The target was an antibiotic biosynthesis monooxygenase from Acidithiobacillus, or possibly one domain of it. The site comprised a helical stretch from M75 to K88, a strand from S98 to V103, and the loop between them. The structures and binding outcomes described here were all computed, and none was measured.

Target sequence: MHARGEVTPRVGSNDFYLITTCKITEHDAPNFLTQFVTAREYIRHQPGFIRHHLFENHHPDAAFRFINVAAWQSMKDFVTAFSSPEFKKLIKGGFDYSSQIIVARRATALGSIF

Starting nanobody: QVQLVESGGGSVQPGESLRLSCQASGRLDDLNVVAWYRQAPGKQRELVARILLWFLKDYGDSAWGRFTISRDNTRNTVYLQMTSLNVEDTAVYYCNGQDKVPFEEGPANEYWGRGTQVTVSS

Computed backbone of the complex, before any changes:
């Protein structure tokens, strides 16, 4: 009897991903990070937040310096958290950066050998 | 229902600035997306800038570093401050609004202004 590898299929979930590329100059990066940490300390405790990873692009010619990938249980939870009066007071005037924003669901590849 | 009316377009020379305004007839607070698009003759409409959820600013590549989008909910107005204009910025600029962000459940309402012409020529 031959041993075989199995890949457990992952069925799509209701999780939503926000992928944000941030076009921040090197000069403005410290201010961006300060604002980001401030926002993160509030947002990470809100209903429906799962996790995030902030990546810094170290390529010398990069058009964007940071990429954030955040996972939420639902788009409704994301909208609720970021629309709250508490959050609005915390980062009054919003973030001052240029970005591109992608809202996505996880793509699930189903692989089965045998 | 929301009506969007743009103003502030006109003719300018390269290097000059313009500020576009978009007046909403309904409550701007009901829009979770506000945006500026543009369409030059013979080209597809493209995103210039948008705001998601009052604060998340998203700029097209041509606008980065030169244009700033803002919203003032007490005046029901969305602005586009344009600086360092060049001839490739010549287009009709459209205000856009949506009551839902991408992937929110349920049907979304989308609103467009009639546009305002911006012409940059030497």
């Amino acid at each position: 009897m031959h041993a075989r590898g199995e890949v457990t299929p992952r069925v799509g979930s209701n999780d939503f991903y926000l992928i944000t590329t941030c076009k921040i100059t090197e000069h403005d990066a410290p201010n961006f990070l300060t604002q980001f940490v401030t926002a993160r300390e509030y947002i990470r405790h809100q209903p429906g937040f799962i996790r995030h990873h902030l990546f810094e692009n170290h390529h010398p010619d990069a058009a964007f310096r940071f990429i954030n990938v955040a996972a939420w249980q639902s788009m409704k939870d994301f909208v609720t958290a970021f629309s709250s009066p508490e959050f609005k007071k915390l980062i009054k005037g919003g973030f001052d950066y240029s970005s591109q924003i992608i809202v996505a669901r996880r793509a699930t590849a189903l692989g089965s050998i045998f | 229902q929301v009506q969007l009316v743009e103003s502030g377009g006109g003719s300018v020379q390269p290097g000059e600035s313009l500020r576009l305004s978009c007046q909403a007839s309904g409550r701007l607070d009901d829009l979770n997306v506000v945006a500026w698009y543009r369409q030059a003759p013979g080209k597809q409409r493209e995103l210039v800038a948008r705001i998601l959820l009052w604060f998340l600013k998203d700029y097209g590549d041509s606008a980065w570093g030169r244009f700033t989008i803002s919203r003032d909910n007490t005046r029901n107005t969305v602005y586009l401050q344009m600086t360092s204009l060049n001839v490739e910025d010549t287009a009709v600029y459209y205000c856009n609004g949506q009551d839902k962000v991408p992937f929110e459940e349920g049907p979304a309402n989308e609103y467009w202004g009639r546009g305002t012409q911006v012409t940059v020529s030497s």

Numbering runs sequentially along each chain, without an antibody scheme. Mutated residues belong to the nanobody, and the residues they touch belong to the target. The starting nanobody, which served as the first working design, bound in the model mainly through CDR2, with help from CDR3 and the framework.

The first mutant was E104Y in CDR3, where the glutamate lay against M75. Predicted binding was stronger, and this became the working design. The tyrosine kept M75 and also reached K76 and V79, so a broad ring probably covered this largely nonpolar helix surface better than a carboxylate did.

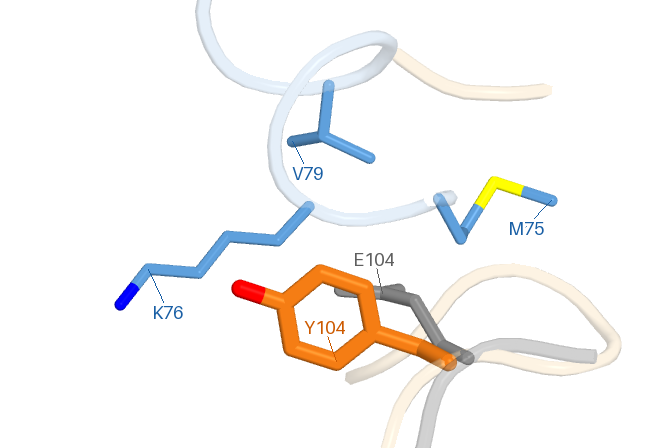
E104Y beside target M75, K76 and V79, with the old side chain gray, the new one orange and target residues blue. Dashes in these pictures mark polar contacts in a single prediction; a bond that most other predictions lack is treated as absent in the text.

L53Y, F55Y and Y59W came together in CDR2. L53 had rested on F78 and V79, F55 on F82, F87 and I91, and Y59 along S98 to Q100. Predicted binding was far weaker, and the model could not place the nanobody reliably. All three side chains grew, so crowding was one possible cause.

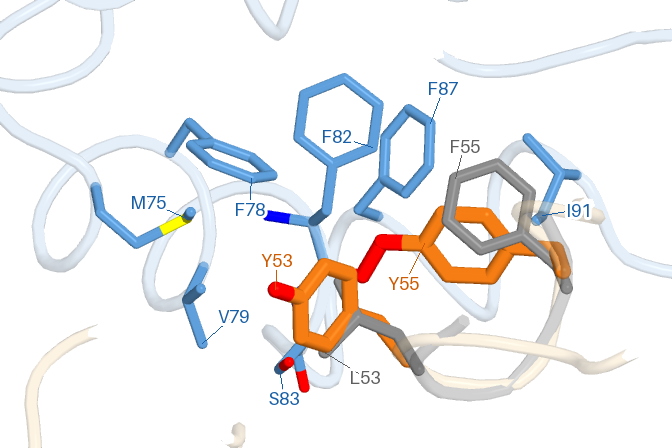
F55Y and L53Y near target F78, V79, F82, F87 and I91.

Another mutant combined N32H, F55I and D58R. N32 in CDR1 had no consistent partner, F55 sat against F82, F87 and I91, and D58 touched I101 and hydrogen-bonded to its backbone. The combination was expected to enhance affinity, and all three mutations were carried forward. The pose shifted: I55 kept the hydrophobic contacts and added a backbone hydrogen bond to Y97, R58 lay on S99 and Q100, and H32 grazed V79. The nanobody's K57 now paired backbone to backbone with S99, and its Y59 hydrogen-bonded to D96. A better fit along the target strand may have outweighed the contacts lost by the nanobody's L52 and W54, but no single mutation could be credited.

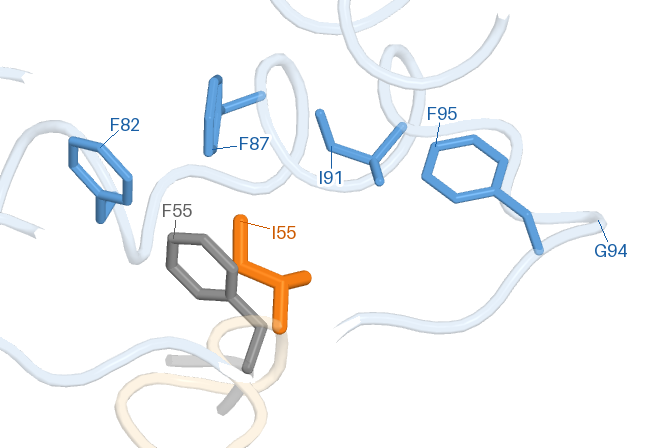
F55I among target F82, F87, I91 and F95.

R58E, F103I and E105Q altered the arginine on S99 and Q100, the phenylalanine on V103, and a glutamate salt-bridged to K76. A large reduction in affinity was expected, and no dependable pose emerged. The charge reversal, the missing ring and the neutralized glutamate were all plausible contributors.

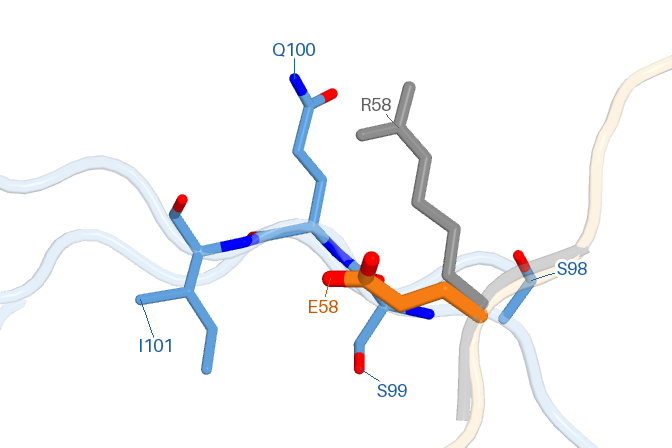
R58E laid onto the earlier pose, beside target S98 to I101.

I55L and F103S changed the residues touching the F82, F87 and I91 cluster and V103, respectively. Predicted binding fell sharply, with the complex left uncertain. Serine removed much more hydrophobic surface than the leucine swap did, although the altered branching at 55 could also have mattered.

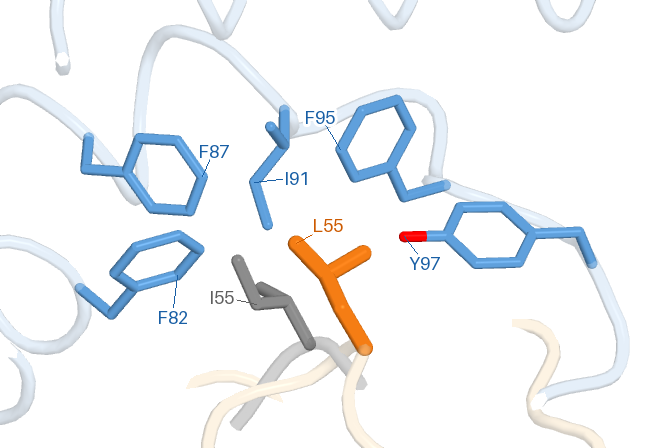
I55L near target F82, F87, I91 and Y97.

L56F was paired with N109E. L56 only brushed F78, Y97, S99 and I101, while N109 in CDR3 made no lasting contact. Predicted binding was stronger, and both mutations entered the working design. F56 settled against T20, F78, F82 and I101, whereas E109 still had no partner, which suggested that the ring helped by filling a hollow between helix and strand. The nanobody's framework T68 also gained a hydrogen bond to D96, though its E105 lost the salt bridge to K76.

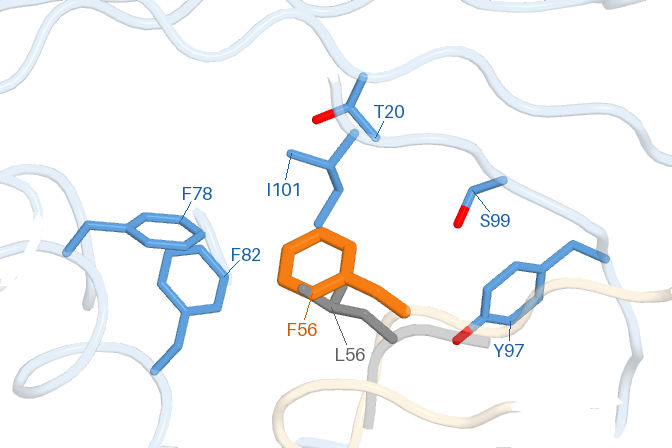
L56F with target T20, F78, F82 and I101.

R58I and Y59I replaced the arginine lying on Q100 and the tyrosine that covered D96, Y97 and S98 and hydrogen-bonded to D96. The pair was expected to reduce affinity greatly. I58 hardly reached the strand, I59 held only S98, and the nanobody's K57 lost its salt bridge to D96. Losing both polar links to that aspartate probably contributed.

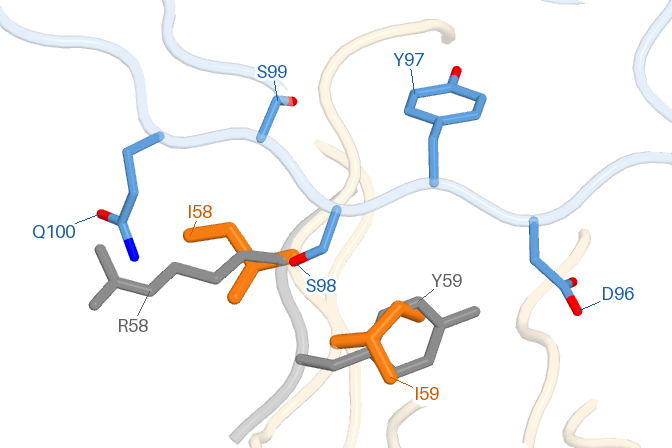
Y59I and R58I along target D96 to Q100.

F56T and Y59K removed the ring in the hollow by F78 and F82 and the ring over D96 to S98. Predicted binding was much weaker, and no credible docking was found. Threonine was presumably too small for the hollow, and a lysine able in principle to pair with D96 did not rescue the mutant.

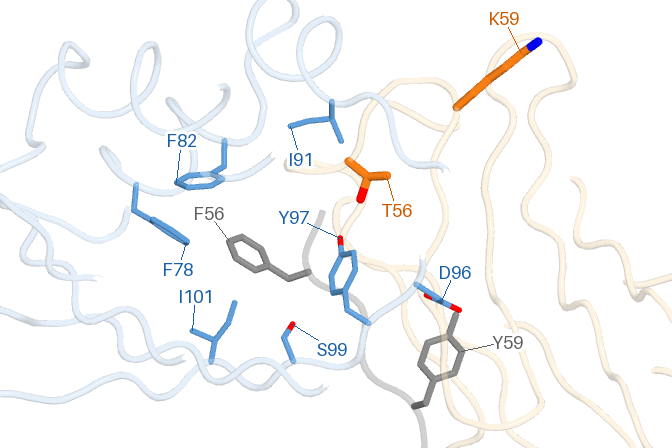
F56T and Y59K laid onto the earlier pose, near target F78, F82, D96 and Y97.

F56Y, K57Y and R58Y changed the phenylalanine in the hollow, the lysine contacting D96, Y97 and S99, and the arginine on Q100. Predicted binding was essentially unchanged, and the working design was retained. Y56 made the same contacts as phenylalanine, Y57 preserved the backbone pairing with S99, and Y58 stayed on Q100. The nanobody's residues 57 and 59 both let go of D96, while its Y104 gained F78 and V103. The D96 links therefore seemed replaceable, perhaps when other packing compensated.

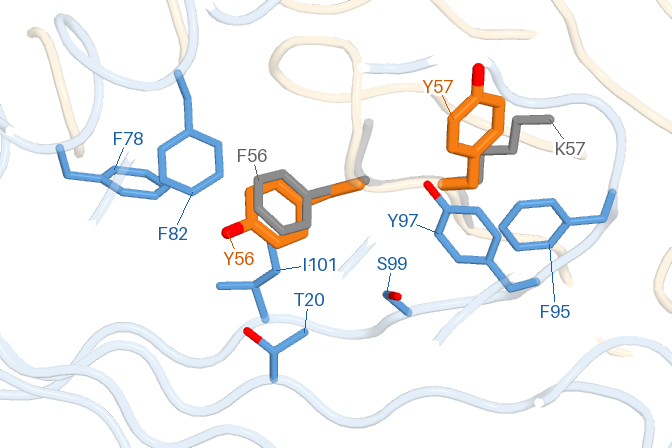
F56Y and K57Y near target T20, F78, F82, Y97 and S99.

L53Y, F56M and Y59F were tested together. L53 touched F78, V79 and F82, F56 occupied the hollow, and Y59 lay over D96 to S98. This mutant was expected to reduce affinity markedly. Y53 exchanged F78 for S83, M56 lost T20 and F78, and F59 kept its packing but lacked the hydroxyl to bond with D96. Withdrawing two side chains from F78 was a likely part of the cost.

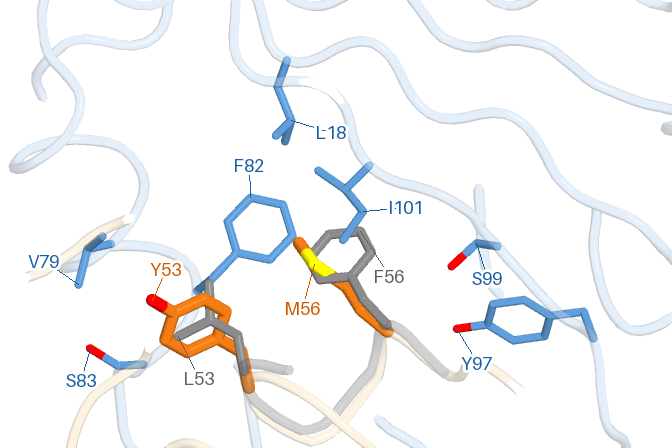
F56M and L53Y near target V79, F82, S83 and I101.

L52Y enlarged a CDR2 leucine that only skimmed I101. Predicted binding was weaker. The tyrosine actually packed more fully against I101, so the contacts did not explain the decline.

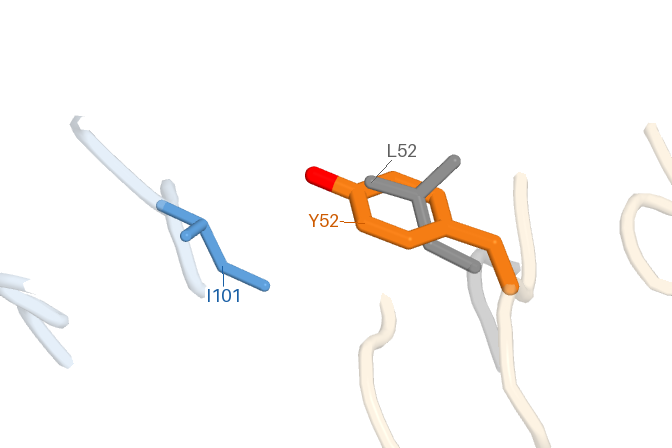
L52Y beside target I101.

R58K, Y59T and Y104R altered the residues on Q100, on D96 to S98, and on M75, K76 and V79, respectively. The set was expected to reduce affinity. K58 made only glancing contacts, T59 kept just a backbone hydrogen bond to S98, and R104 found no stable partner, possibly because K76 repelled it. The nanobody's K57 also lost its salt bridge. Thinner packing on both strand and helix could account for the result.

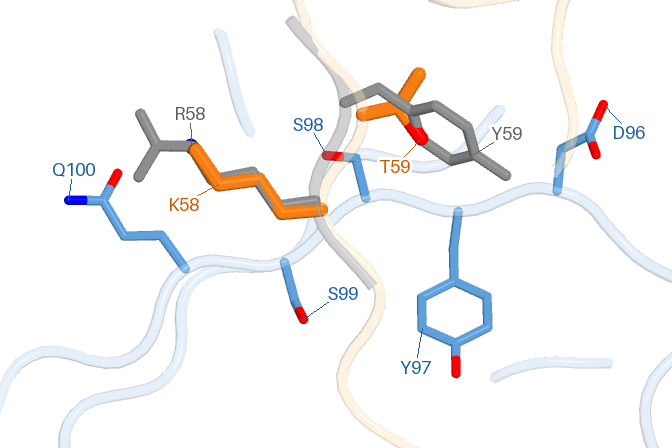
Y59T and R58K along target D96 to Q100.

D29Y, F56I and F103M changed a CDR1 aspartate just within reach of K88, the ring in the hollow, and the ring on M75 and V103. Predicted binding was far weaker, and the model settled on no trustworthy arrangement. The two lost rings were the more obvious suspects, though neither was isolated.

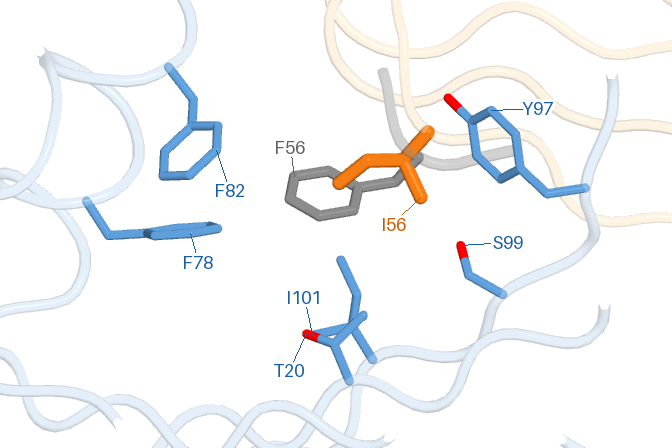
F56I laid onto the earlier pose, near target T20, F78, F82 and I101.

L53N alone replaced the leucine against F78, V79 and F82. It was expected to reduce affinity severely, and the pose became unreliable. Asparagine is close to leucine in size, so the likely problem was a polar amide facing a surface with no side chains to hydrogen-bond to it.

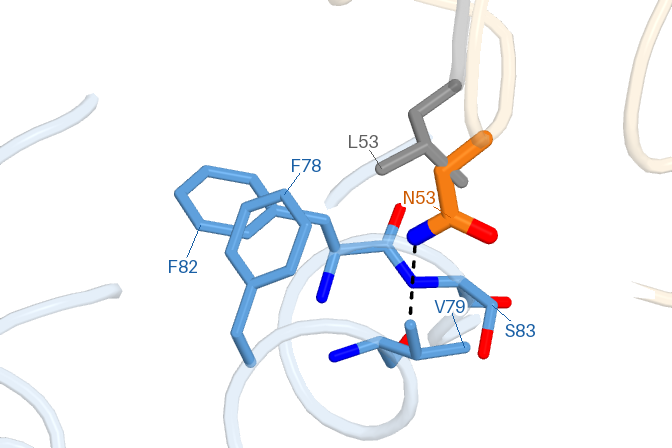
L53N beside target F78, V79, F82 and S83.

L52P, K57I and Y59F altered the leucine near I101, the lysine on D96, Y97 and S99, and the tyrosine bonded to D96. Predicted binding dropped steeply, leaving no well-defined complex. Proline may have distorted CDR2, while the other two mutations removed groups that had bound D96.

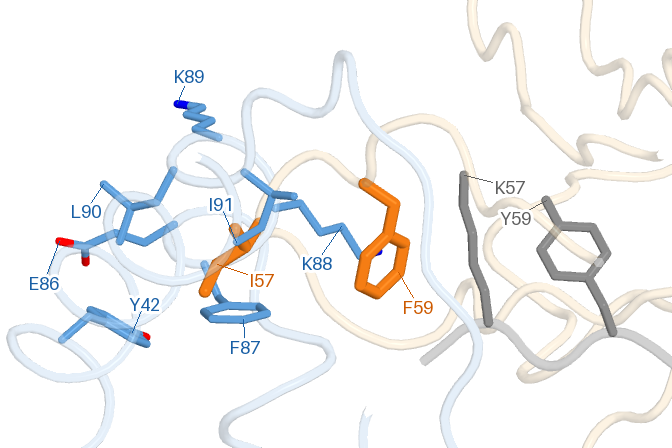
K57I and Y59F laid onto the earlier pose, with target Y42 and E86 to I91.

F56M and R58N replaced the ring in the hollow and the arginine on Q100. Predicted binding was weaker. M56 retained F78, F82 and I101 but missed T20, and N58 traded Q100 for a hydrogen bond to the S99 backbone, while the nanobody's K57 lost one to S99. Flexible methionine probably filled the hollow less completely than a ring.

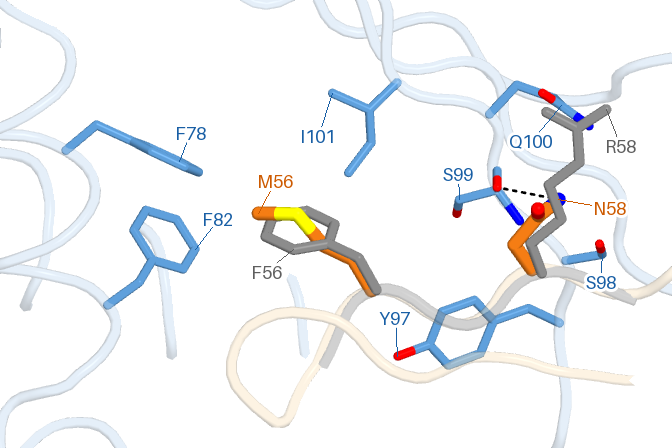
F56M and R58N near target F78, F82 and S99 to I101.

W54I and R58I changed the CDR2 tryptophan resting on K88 and the arginine on Q100. They were expected to reduce affinity. I54 touched S83 and F87 as well as K88, but I58 again left Q100. That loss may have mattered, although the tryptophan could also have contributed more than its one partner suggested.

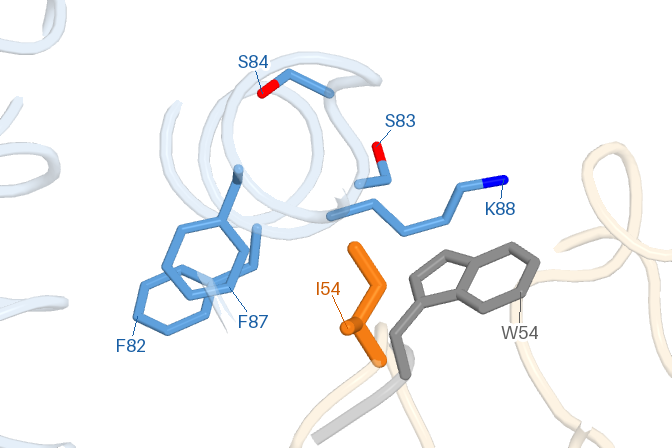
W54I near target S83, F87 and K88.

L53F, Y59N and Y104M altered the residues on F78, V79 and F82, on D96 to S98, and on M75, K76 and V79. Predicted binding was much weaker. F53 swapped F78 for S83, just as tyrosine had, N59 disengaged, and M104 held only V79. The nanobody's F56 also lost F78, hinting that a ring at 53 disturbed the neighboring packing.

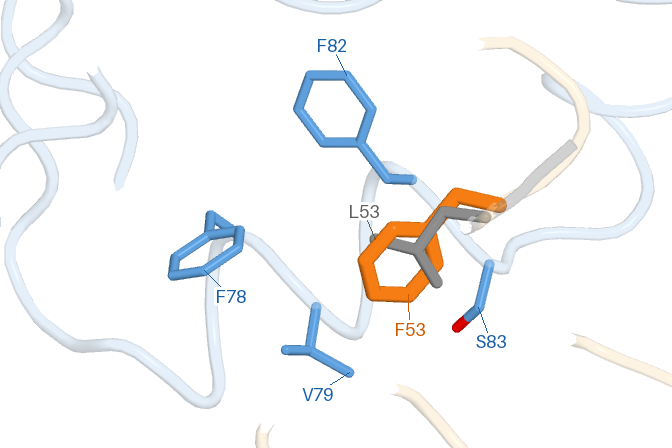
L53F beside target F78, V79, F82 and S83.

L52N and Y59P replaced the leucine near I101 and the tyrosine whose backbone hydrogen-bonded to S98. A large loss of affinity was expected, and the nanobody's placement was uncertain. Proline lacks a backbone NH and restricts the chain, so it may have disrupted the fit along the strand as well as removing the ring.

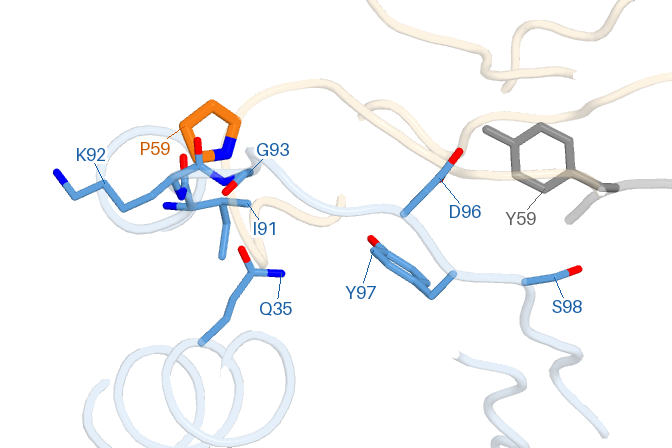
Y59P laid onto the earlier pose, near target D96, Y97 and S98.

The best design overall carried N32H, F55I, L56F, D58R, E104Y and N109E. Its predicted binding was far stronger than that of the starting nanobody, and its interface was modelled with confidence.

Final nanobody: QVQLVESGGGSVQPGESLRLSCQASGRLDDLHVVAWYRQAPGKQRELVARILLWIFKRYGDSAWGRFTISRDNTRNTVYLQMTSLNVEDTAVYYCNGQDKVPFYEGPAEEYWGRGTQVTVSS

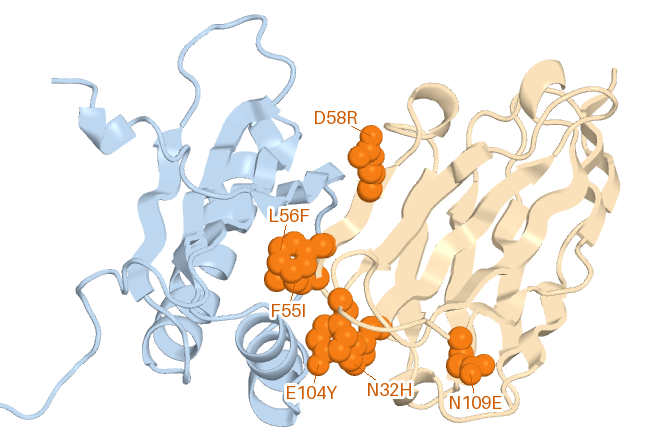
The final complex, with the target pale blue, the nanobody pale orange and side chains that differ from the start as orange spheres.

The predictions favored a CDR2 that presented hydrophobic side chains to the target's F78, V79, F82, F87 and I91 while hydrogen-bonding to its Y97 to S99 stretch through the backbone. On the nanobody, that meant leucine at 53, isoleucine at 55, and phenylalanine or tyrosine at 56. Arginine or tyrosine at 58 stayed on the target's Q100, and lysine or tyrosine at 57 maintained the pairing with S99. Every mutant that replaced Y59 had weaker predicted binding, though each carried other mutations too. In CDR3, the predictions favored tyrosine at 104 over the target's M75, K76 and V79, and keeping phenylalanine at 103. The nanobody's W54 and framework W64 and T68 completed the interface.

The clearest things to avoid, each tested alone, were asparagine at 53 and tyrosine at 52. Evidence from combined mutations also argued against rings at 53, nonaromatic residues at 56, 103 or 104, shorter side chains at 58, and proline at 52 or 59.